Designing a minibinder against a DUF577 domain-containing protein

The site on this DUF577 domain-containing protein from Brassicaceae poses a problem of mixed chemistry. Its helices expose leucines and valines among small polar side chains, arginines and a loop glutamate, so a binder must cover greasy surface while accommodating hydrogen-bonding groups and charges.

Target sequence: MRELQTLLISCLTQERISGSMFIVLGKVVNHVVCEMFKHQDIAWDGLRDYIVSQSKTKFHRAVYIFQCLTTPLEDDEFVIHVMENLLPEIRIRLNPPRDLLVDNSCWVLAFTGAFCATIHLREFPSQAESVKEIANKMIDSVRELVERGIEVGLVRRAFRDLENIVKNLNKWNGTGS

Starting binder, 63 residues: SSEKEIKKINEIVAKGDNVTKKDLEEAYSLIDKIKDDSKKMHAYLMIPTVYGEDKIKRVLSQN

Computed backbone of the complex, before any changes:
Amino acid sequence: MRELQTLLISCLTQERISGSMFIVLGKVVNHVVCEMFKHQDIAWDGLRDYIVSQSKTKFHRAVYIFQCLTTPLEDDEFVIHVMENLLPEIRIRLNPPRDLLVDNSCWVLAFTGAFCATIHLREFPSQAESVKEIANKMIDSVRELVERGIEVGLVRRAFRDLENIVKNLNKWNGTGS
Amino acid sequence: SSEKEIKKINEIVAKGDNVTKKDLEEAYSLIDKIKDDSKKMHAYLMIPTVYGEDKIKRVLSQN
Repeated sequence: MRELQTLLISCLTQERISGSMFIVLGKVVNHVVCEMFKHQDIAWDGLRDYIVSQSKTKFHRAVYIFQCLTTPLEDDEFVIHVMENLLPEIRIRLNPPRDLLVDNSCWVLAFTGAFCATIHLREFPSQAESVKEIANKMIDSVRELVERGIEVGLVRRAFRDLENIVKNLNKWNGTGS
Repeated sequence: SSEKEIKKINEIVAKGDNVTKKDLEEAYSLIDKIKDDSKKMHAYLMIPTVYGEDKIKRVLSQN
């Protein structure tokens, strides 16, 4: 198990890894995490450190690997540590698109990362304010897209994600709203 | 349907280091034609997932 974990991180770190291989490796990472939860409650420090290390310089890799994790992690130290590094980069990129082609993709990447962050953080009652803050930033970002009239399909999909977040916030919201 | 557009986008994404400005402009144009909201958002996500923000900006800045 630990040799496989080390090999996976080594592969994911390769500068020239093909996009198709990177996508496949993300699925393998998720499978390994799921097997760890079935059999052992041992944190994968290498995965945490990988996501943290990529958050500024290879944000797309950090977000993709993070979104591959289909089951909310129960390891609060892992999730909180990753979020301390990834959320600042997400917040910067949630700025509304400026009509450049790449700006739509950058926004979608950040919005996807923010949504995934809410899914993992909402499992921890101590993180309820973080989830609210992230959701508010996501709402503000979508509001500006609506005001600009850009990419109706993106706005409609974003509303579906926000509805999911708001519905789940109601079970935490009764303590501080 | 959107499957034709998605297939062409995937072919462009598969070019890797050989991707050109014209290729990326075509990929984004095809994304605009996708009618299914979830597929459109996924297609917008896949390009930066493969290339990264900086490489996309560099390629689109070429003459």

All structures and outcomes here come from computation, and no affinity has been measured. Each round makes substitutions in the parent, the best design so far, and is compared with it.

1. Q: Binder Tyr28, in helix 2, packs against target Leu101 and Ser105 and hydrogen-bonds to that serine. Does Tyr28Gly reduce predicted binding? A: Yes, greatly, so the parent stays. Gly28 keeps no steady contact, and binder Met41 loses target Phe111. Removing the side chain probably costs both nonpolar cover and a polar anchor.

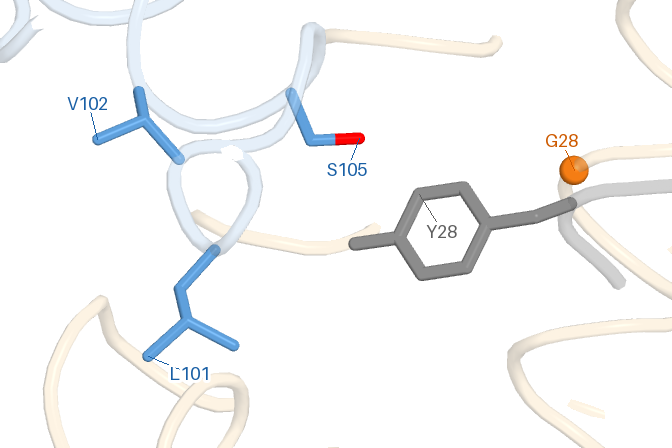
Tyr28Gly near target Leu101, Val102 and Ser105, with the old side chain gray, the new residue orange and target residues blue. The close-ups each come from a single predicted structure, whose polar contacts are dashed; some don't hold up in repeat predictions, and the text doesn't count them.

2. Q: With binder Tyr28 again against target Leu101 and Ser105, how does Tyr28Leu change modelled binding? A: It erodes it severely and is discarded. Leu28 still packs on Leu101 but has no hydroxyl for Ser105, and binder Met41 again loses target Phe111. Hydrophobic contact alone seems insufficient here.

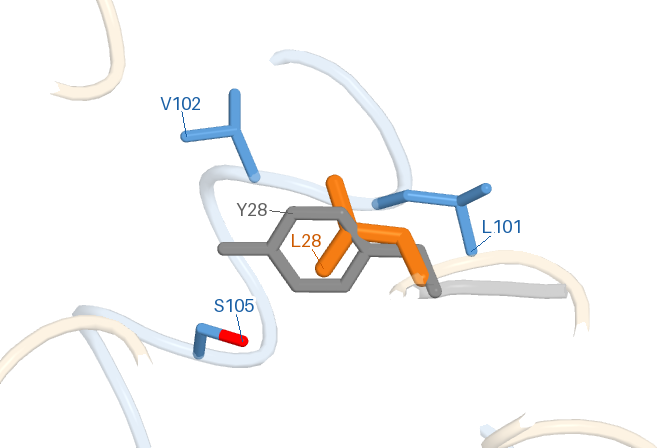
Tyr28Leu beside target Leu101, Val102 and Ser105.

3. Q: Binder Met41, in helix 3, lies against target Val108, Phe111, Leu154 and Arg157. What does Met41Gln do to predicted affinity? A: It lowers it, and methionine stays. Gln41 hydrogen-bonds to target Thr112 and Arg157 but gives up Phe111 and Leu154, while binder Tyr44 loses its hydrogen bond to target Asn104. The amide's new bonds apparently cannot repay the lost nonpolar packing.

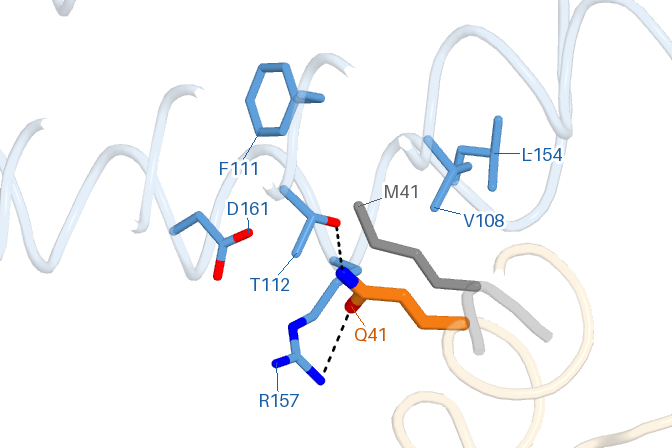
Met41Gln among target Val108, Phe111, Thr112, Leu154 and Arg157.

4. Q: In binder helix 3, Tyr44 hydrogen-bonds to target Asn104 and the Ser105 backbone and packs on Val108 and Leu154. Its neighbor Leu45 covers target Val108, Leu109 and Thr112. Does Tyr44Ile with Leu45His reduce computed binding? A: Yes, drastically, and neither is kept. The model cannot place this binder reliably. Isoleucine lacks tyrosine's ring and hydroxyl, and histidine brings polarity to a greasy patch, so either could be responsible.

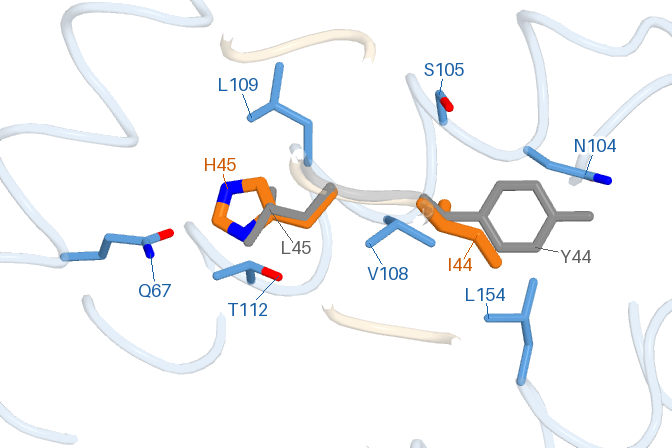
Tyr44Ile and Leu45His overlaid near target Asn104, Ser105, Val108 and Leu109.

5. Q: Binder Tyr28 spans target Leu101 and Ser105. How does Tyr28Val change predicted binding? A: It erodes it heavily, leaving the parent in place. Val28 reaches only Leu101, and binder Ser38 loses its hydrogen bond to target Arg157. Glycine, leucine and valine all forfeit the bond to Ser105, suggesting that tyrosine's reach and hydroxyl matter.

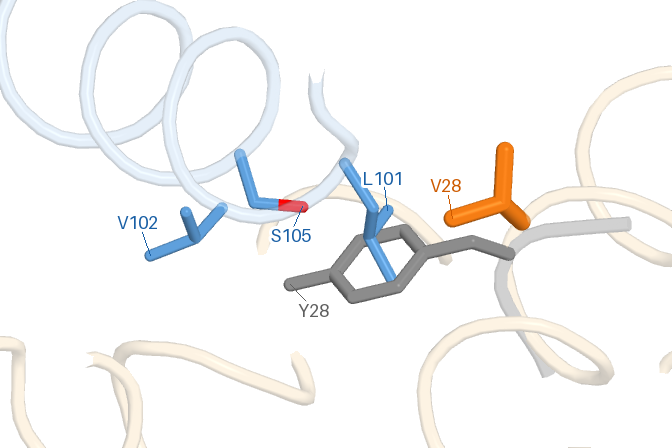
Tyr28Val beside target Leu101, Val102 and Ser105.

6. Q: Binder Tyr44 sits on target Asn104, Ser105, Val108 and Leu154. Binder Glu53, in helix 4, forms a salt bridge with target Arg93 and packs on Cys106. What does Tyr44Gly with Glu53Tyr do to expected affinity? A: It lowers it sharply, and both are dropped. No dependable binding arrangement emerges. A central aromatic ring and a charge pair disappear together, so their costs cannot be separated.

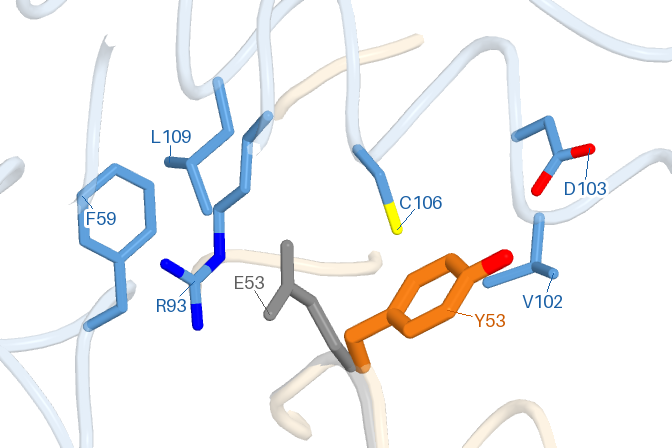
Glu53Tyr overlaid near target Arg93, Val102, Cys106 and Leu109.

7. Q: Binder Leu45 covers target Val108, Leu109 and Thr112, while binder Glu53 pairs with target Arg93. Does Leu45Ala with Glu53Gln reduce predicted binding? A: Yes, and the parent stands. Ala45 only grazes the surface, Gln53 keeps target Cys106 without the salt bridge, and binder Tyr44 loses its bond to target Asn104. Lost bulk, lost charge or both may explain the decline.

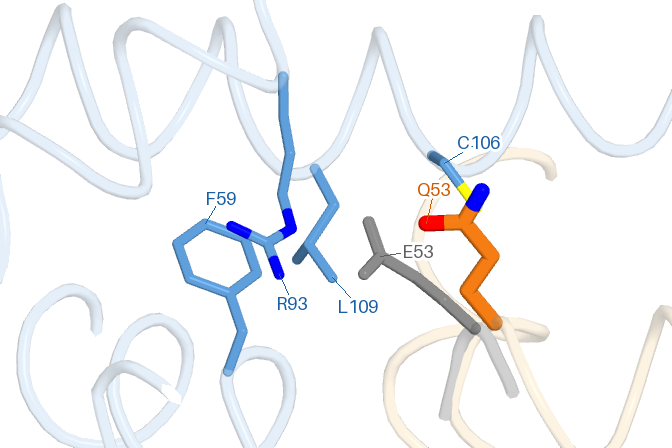
Glu53Gln near target Phe59, Arg93, Cys106 and Leu109.

8. Q: Binder Ile56, in helix 4, rests on target Val102. How does Ile56Leu change modelled binding? A: It boosts it, and this design becomes the parent. Leu56 keeps Val102, which binder Tyr28 and Leu60 now also reach. Leucine branches farther from the backbone and suits helices better than isoleucine, which may let its neighbors settle around the valine.

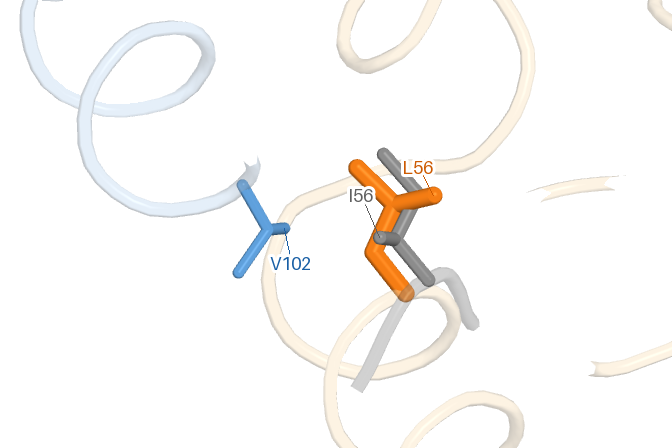
Ile56Leu beside target Val102.

9. Q: Binder Asp32, in helix 2, lies near the like-charged target Glu151, and binder Pro48, in helix 3, packs on target Ser105. What does Asp32Lys with Pro48Gly do to predicted affinity? A: It raises it, and both join Leu56 in the new parent. Lys32 brushes target Leu101 and Glu151 without a salt bridge, and Gly48 makes only light contact. Binder Lys40 gains target Gly153, while binder Tyr28 loses some packing but keeps its hydrogen bond. Relief of charge repulsion or of proline's strain on the helix could explain the gain, but neither substitution is tested alone.

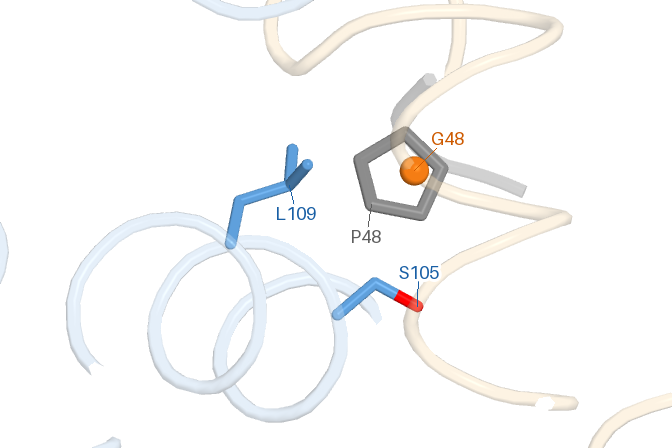
Pro48Gly beside target Ser105 and Leu109.

10. Q: In binder helix 3, Ser38 hydrogen-bonds to target Arg157, and Met41 now packs on target Val108, Leu154, Arg157 and Ala158. Does Ser38Asp with Met41Phe reduce computed binding? A: Yes, by a wide margin, so neither is retained. The binder docks differently, with Asp38 lacking a steady partner and Phe41 over by target Gly19, Phe22 and His60. The rigid ring may fit methionine's space poorly, but this pair cannot establish that.

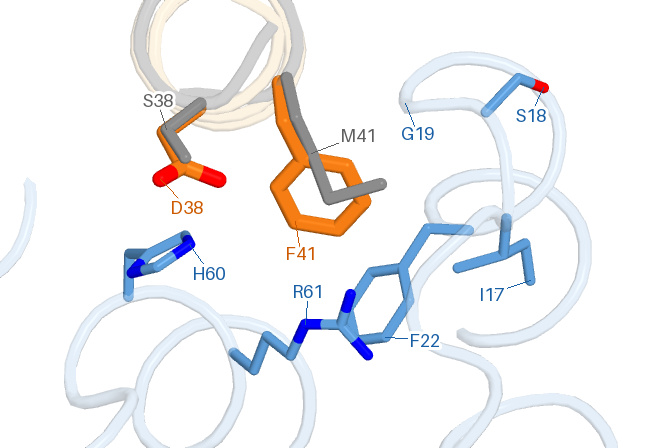
Met41Phe and Ser38Asp, with target Ile17, Gly19, Phe22, His60 and Arg61.

11. Q: Binder Ser38 hydrogen-bonds to target Arg157. How does Ser38Asp alone change predicted binding? A: It erodes it severely and is set aside. The binder again shifts, and Asp38 pairs with target Lys58, near His60 and the like-charged Glu15. Aspartate might seem a natural partner for Arg157, but a small neutral hydroxyl apparently fits better. Since this substitution suffices for a large loss, round 10 says little about Phe41.

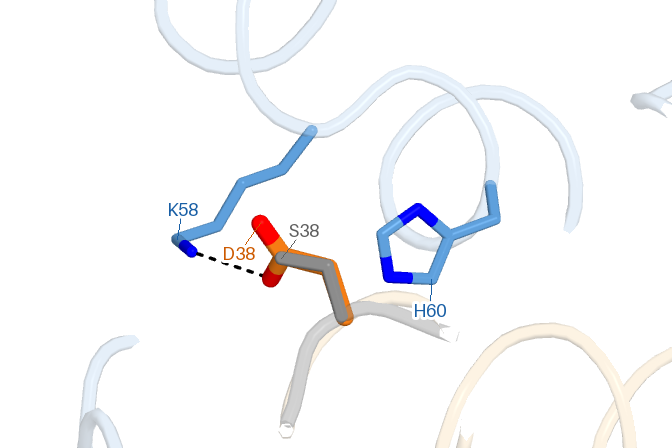
Ser38Asp with target Lys58 and His60.

12. Q: Binder Lys40, in helix 3, packs on target Gly153 and forms a salt bridge with Glu151, while binder Glu53 pairs with target Arg93. What does Lys40Tyr with Glu53Lys do to expected affinity? A: It lowers it greatly, and the parent remains. In an altered docking, Tyr40 lies on target Ser18 and Gly19, and Lys53 approaches the positive target Lys27. Losing both salt bridges plausibly unseats the binder, though their shares are unknown.

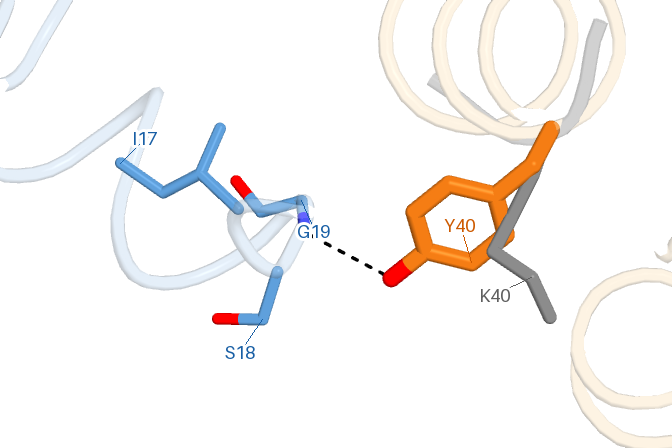
Lys40Tyr with target Ile17, Ser18 and Gly19.

13. Q: In binder helix 3, Asp37 forms a salt bridge with target Arg156 and packs on Gly153 and Arg157, while Val50 rests on target Gly19. Does Asp37Gly with Val50Leu reduce predicted binding? A: No, binding roughly holds, but without a gain the parent stays. Gly37 loses the salt bridge, and Leu50 extends to target Ile23, which binder Met46 releases. The bridge may be dispensable, or leucine may offset its loss.

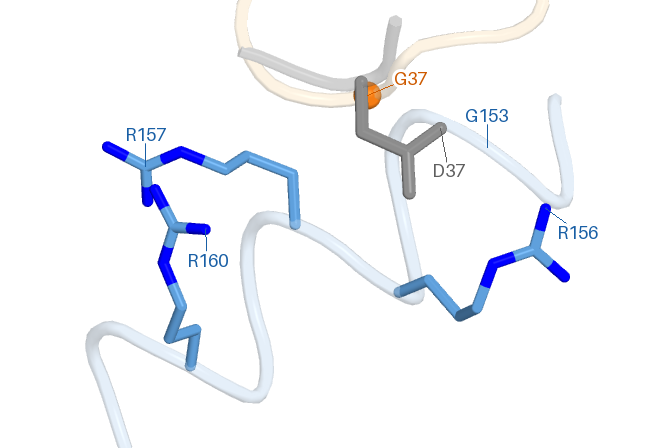
Asp37Gly near target Gly153, Arg156, Arg157 and Arg160.

14. Q: Binder Gly52, in the loop before helix 4, skims target His60, and binder Lys57, within that helix, packs on target Val102. How does Gly52Glu with Lys57Arg change modelled binding? A: It erodes it drastically, and both are rejected. The binder's placement becomes uncertain. Arginine preserves the charge, making the lost glycine a tempting suspect, but the pair does not isolate it.

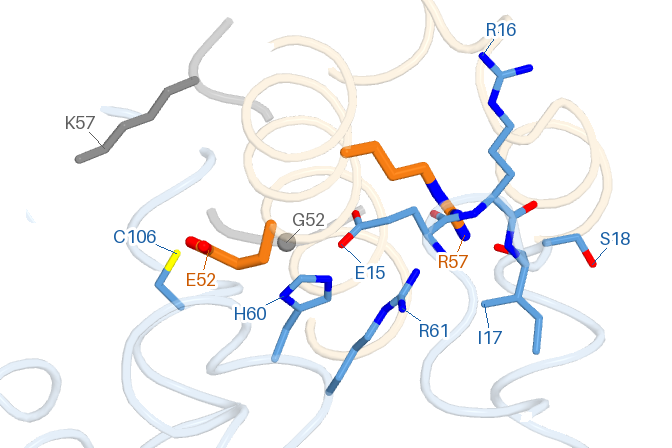
Lys57Arg and Gly52Glu overlaid near target Arg16, His60, Arg61 and Cys106.

15. Q: Binder Gly52 has only that glancing contact with target His60. What does Gly52Ser do to predicted affinity? A: It lowers it steeply, so glycine stays. Ser52 packs on target Lys58, while binder Asp37, Lys40 and Met46 lose packing on target Arg156, Gly153 and Ile23, respectively. The turn may need a backbone shape that only glycine adopts easily, which would also fit round 14.

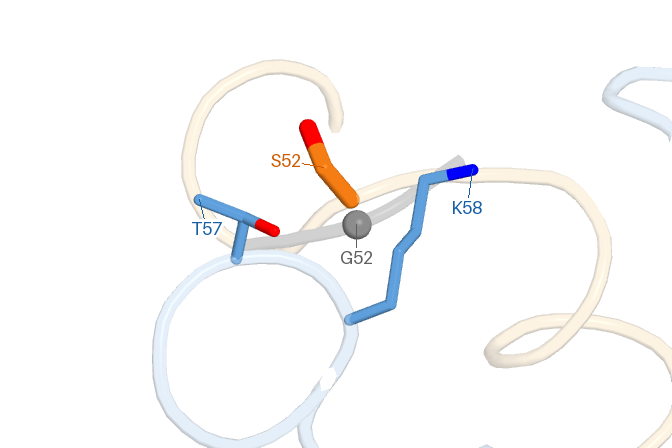
Gly52Ser with target Thr57 and Lys58.

16. Q: In binder helix 3, Ile47 lightly touches target Ser105, and Tyr51 grazes target His60. Does Ile47Val with Tyr51Phe reduce computed binding? A: No, it stays about level, and the parent is retained. Both contacts remain faint, although binder Tyr28 regains packing on target Ser105 and binder Thr49 reaches target Phe22. These marginal positions seem to tolerate conservative trimming.

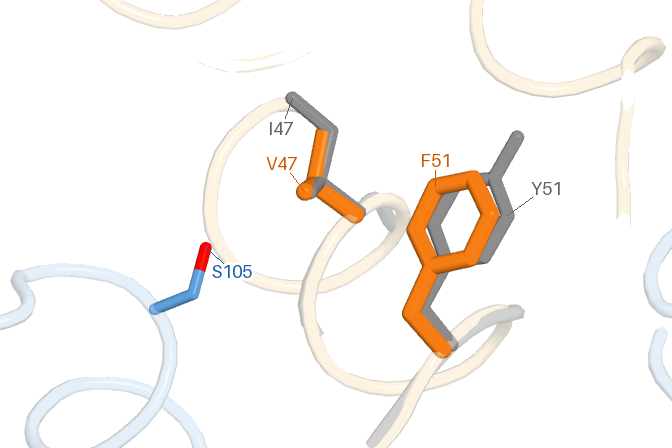
Ile47Val and Tyr51Phe, with target Ser105.

The best design is the parent from round 9, carrying Asp32Lys, Pro48Gly and Ile56Leu. It ranks far above the start in predicted binding, with a confidently modelled interface.

Final binder: SSEKEIKKINEIVAKGDNVTKKDLEEAYSLIKKIKDDSKKMHAYLMIGTVYGEDKLKRVLSQN

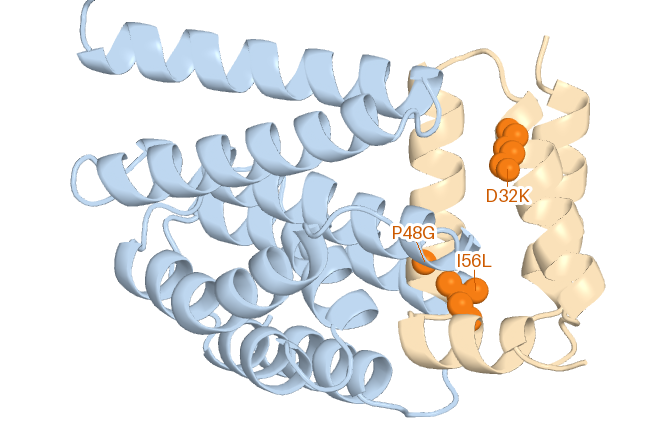
The final complex, with the target pale blue, the binder pale orange and side chains that differ from the start as orange spheres.

The predictions favor a hydrophobic center edged with well-placed polar groups. On the binder, the clearest preferences are tyrosine at 28 for target Leu101 and Ser105, serine at 38 for target Arg157, nonpolar methionine at 41 for target Val108 and Leu154, leucine at 56 for target Val102, and glycine in the turn at 52.

Evidence from paired substitutions supports keeping binder Tyr44 and Leu45 over the target's Val108 patch, along with the salt bridges from binder Lys40 to target Glu151 and from binder Glu53 to target Arg93. Binder Lys32 and Gly48 are favored as a pair, while positions 37, 47, 50 and 51 look more forgiving.

The models argue against aliphatic replacements at 28, aspartate at 38, a polar amide at 41 and even a small side chain at 52.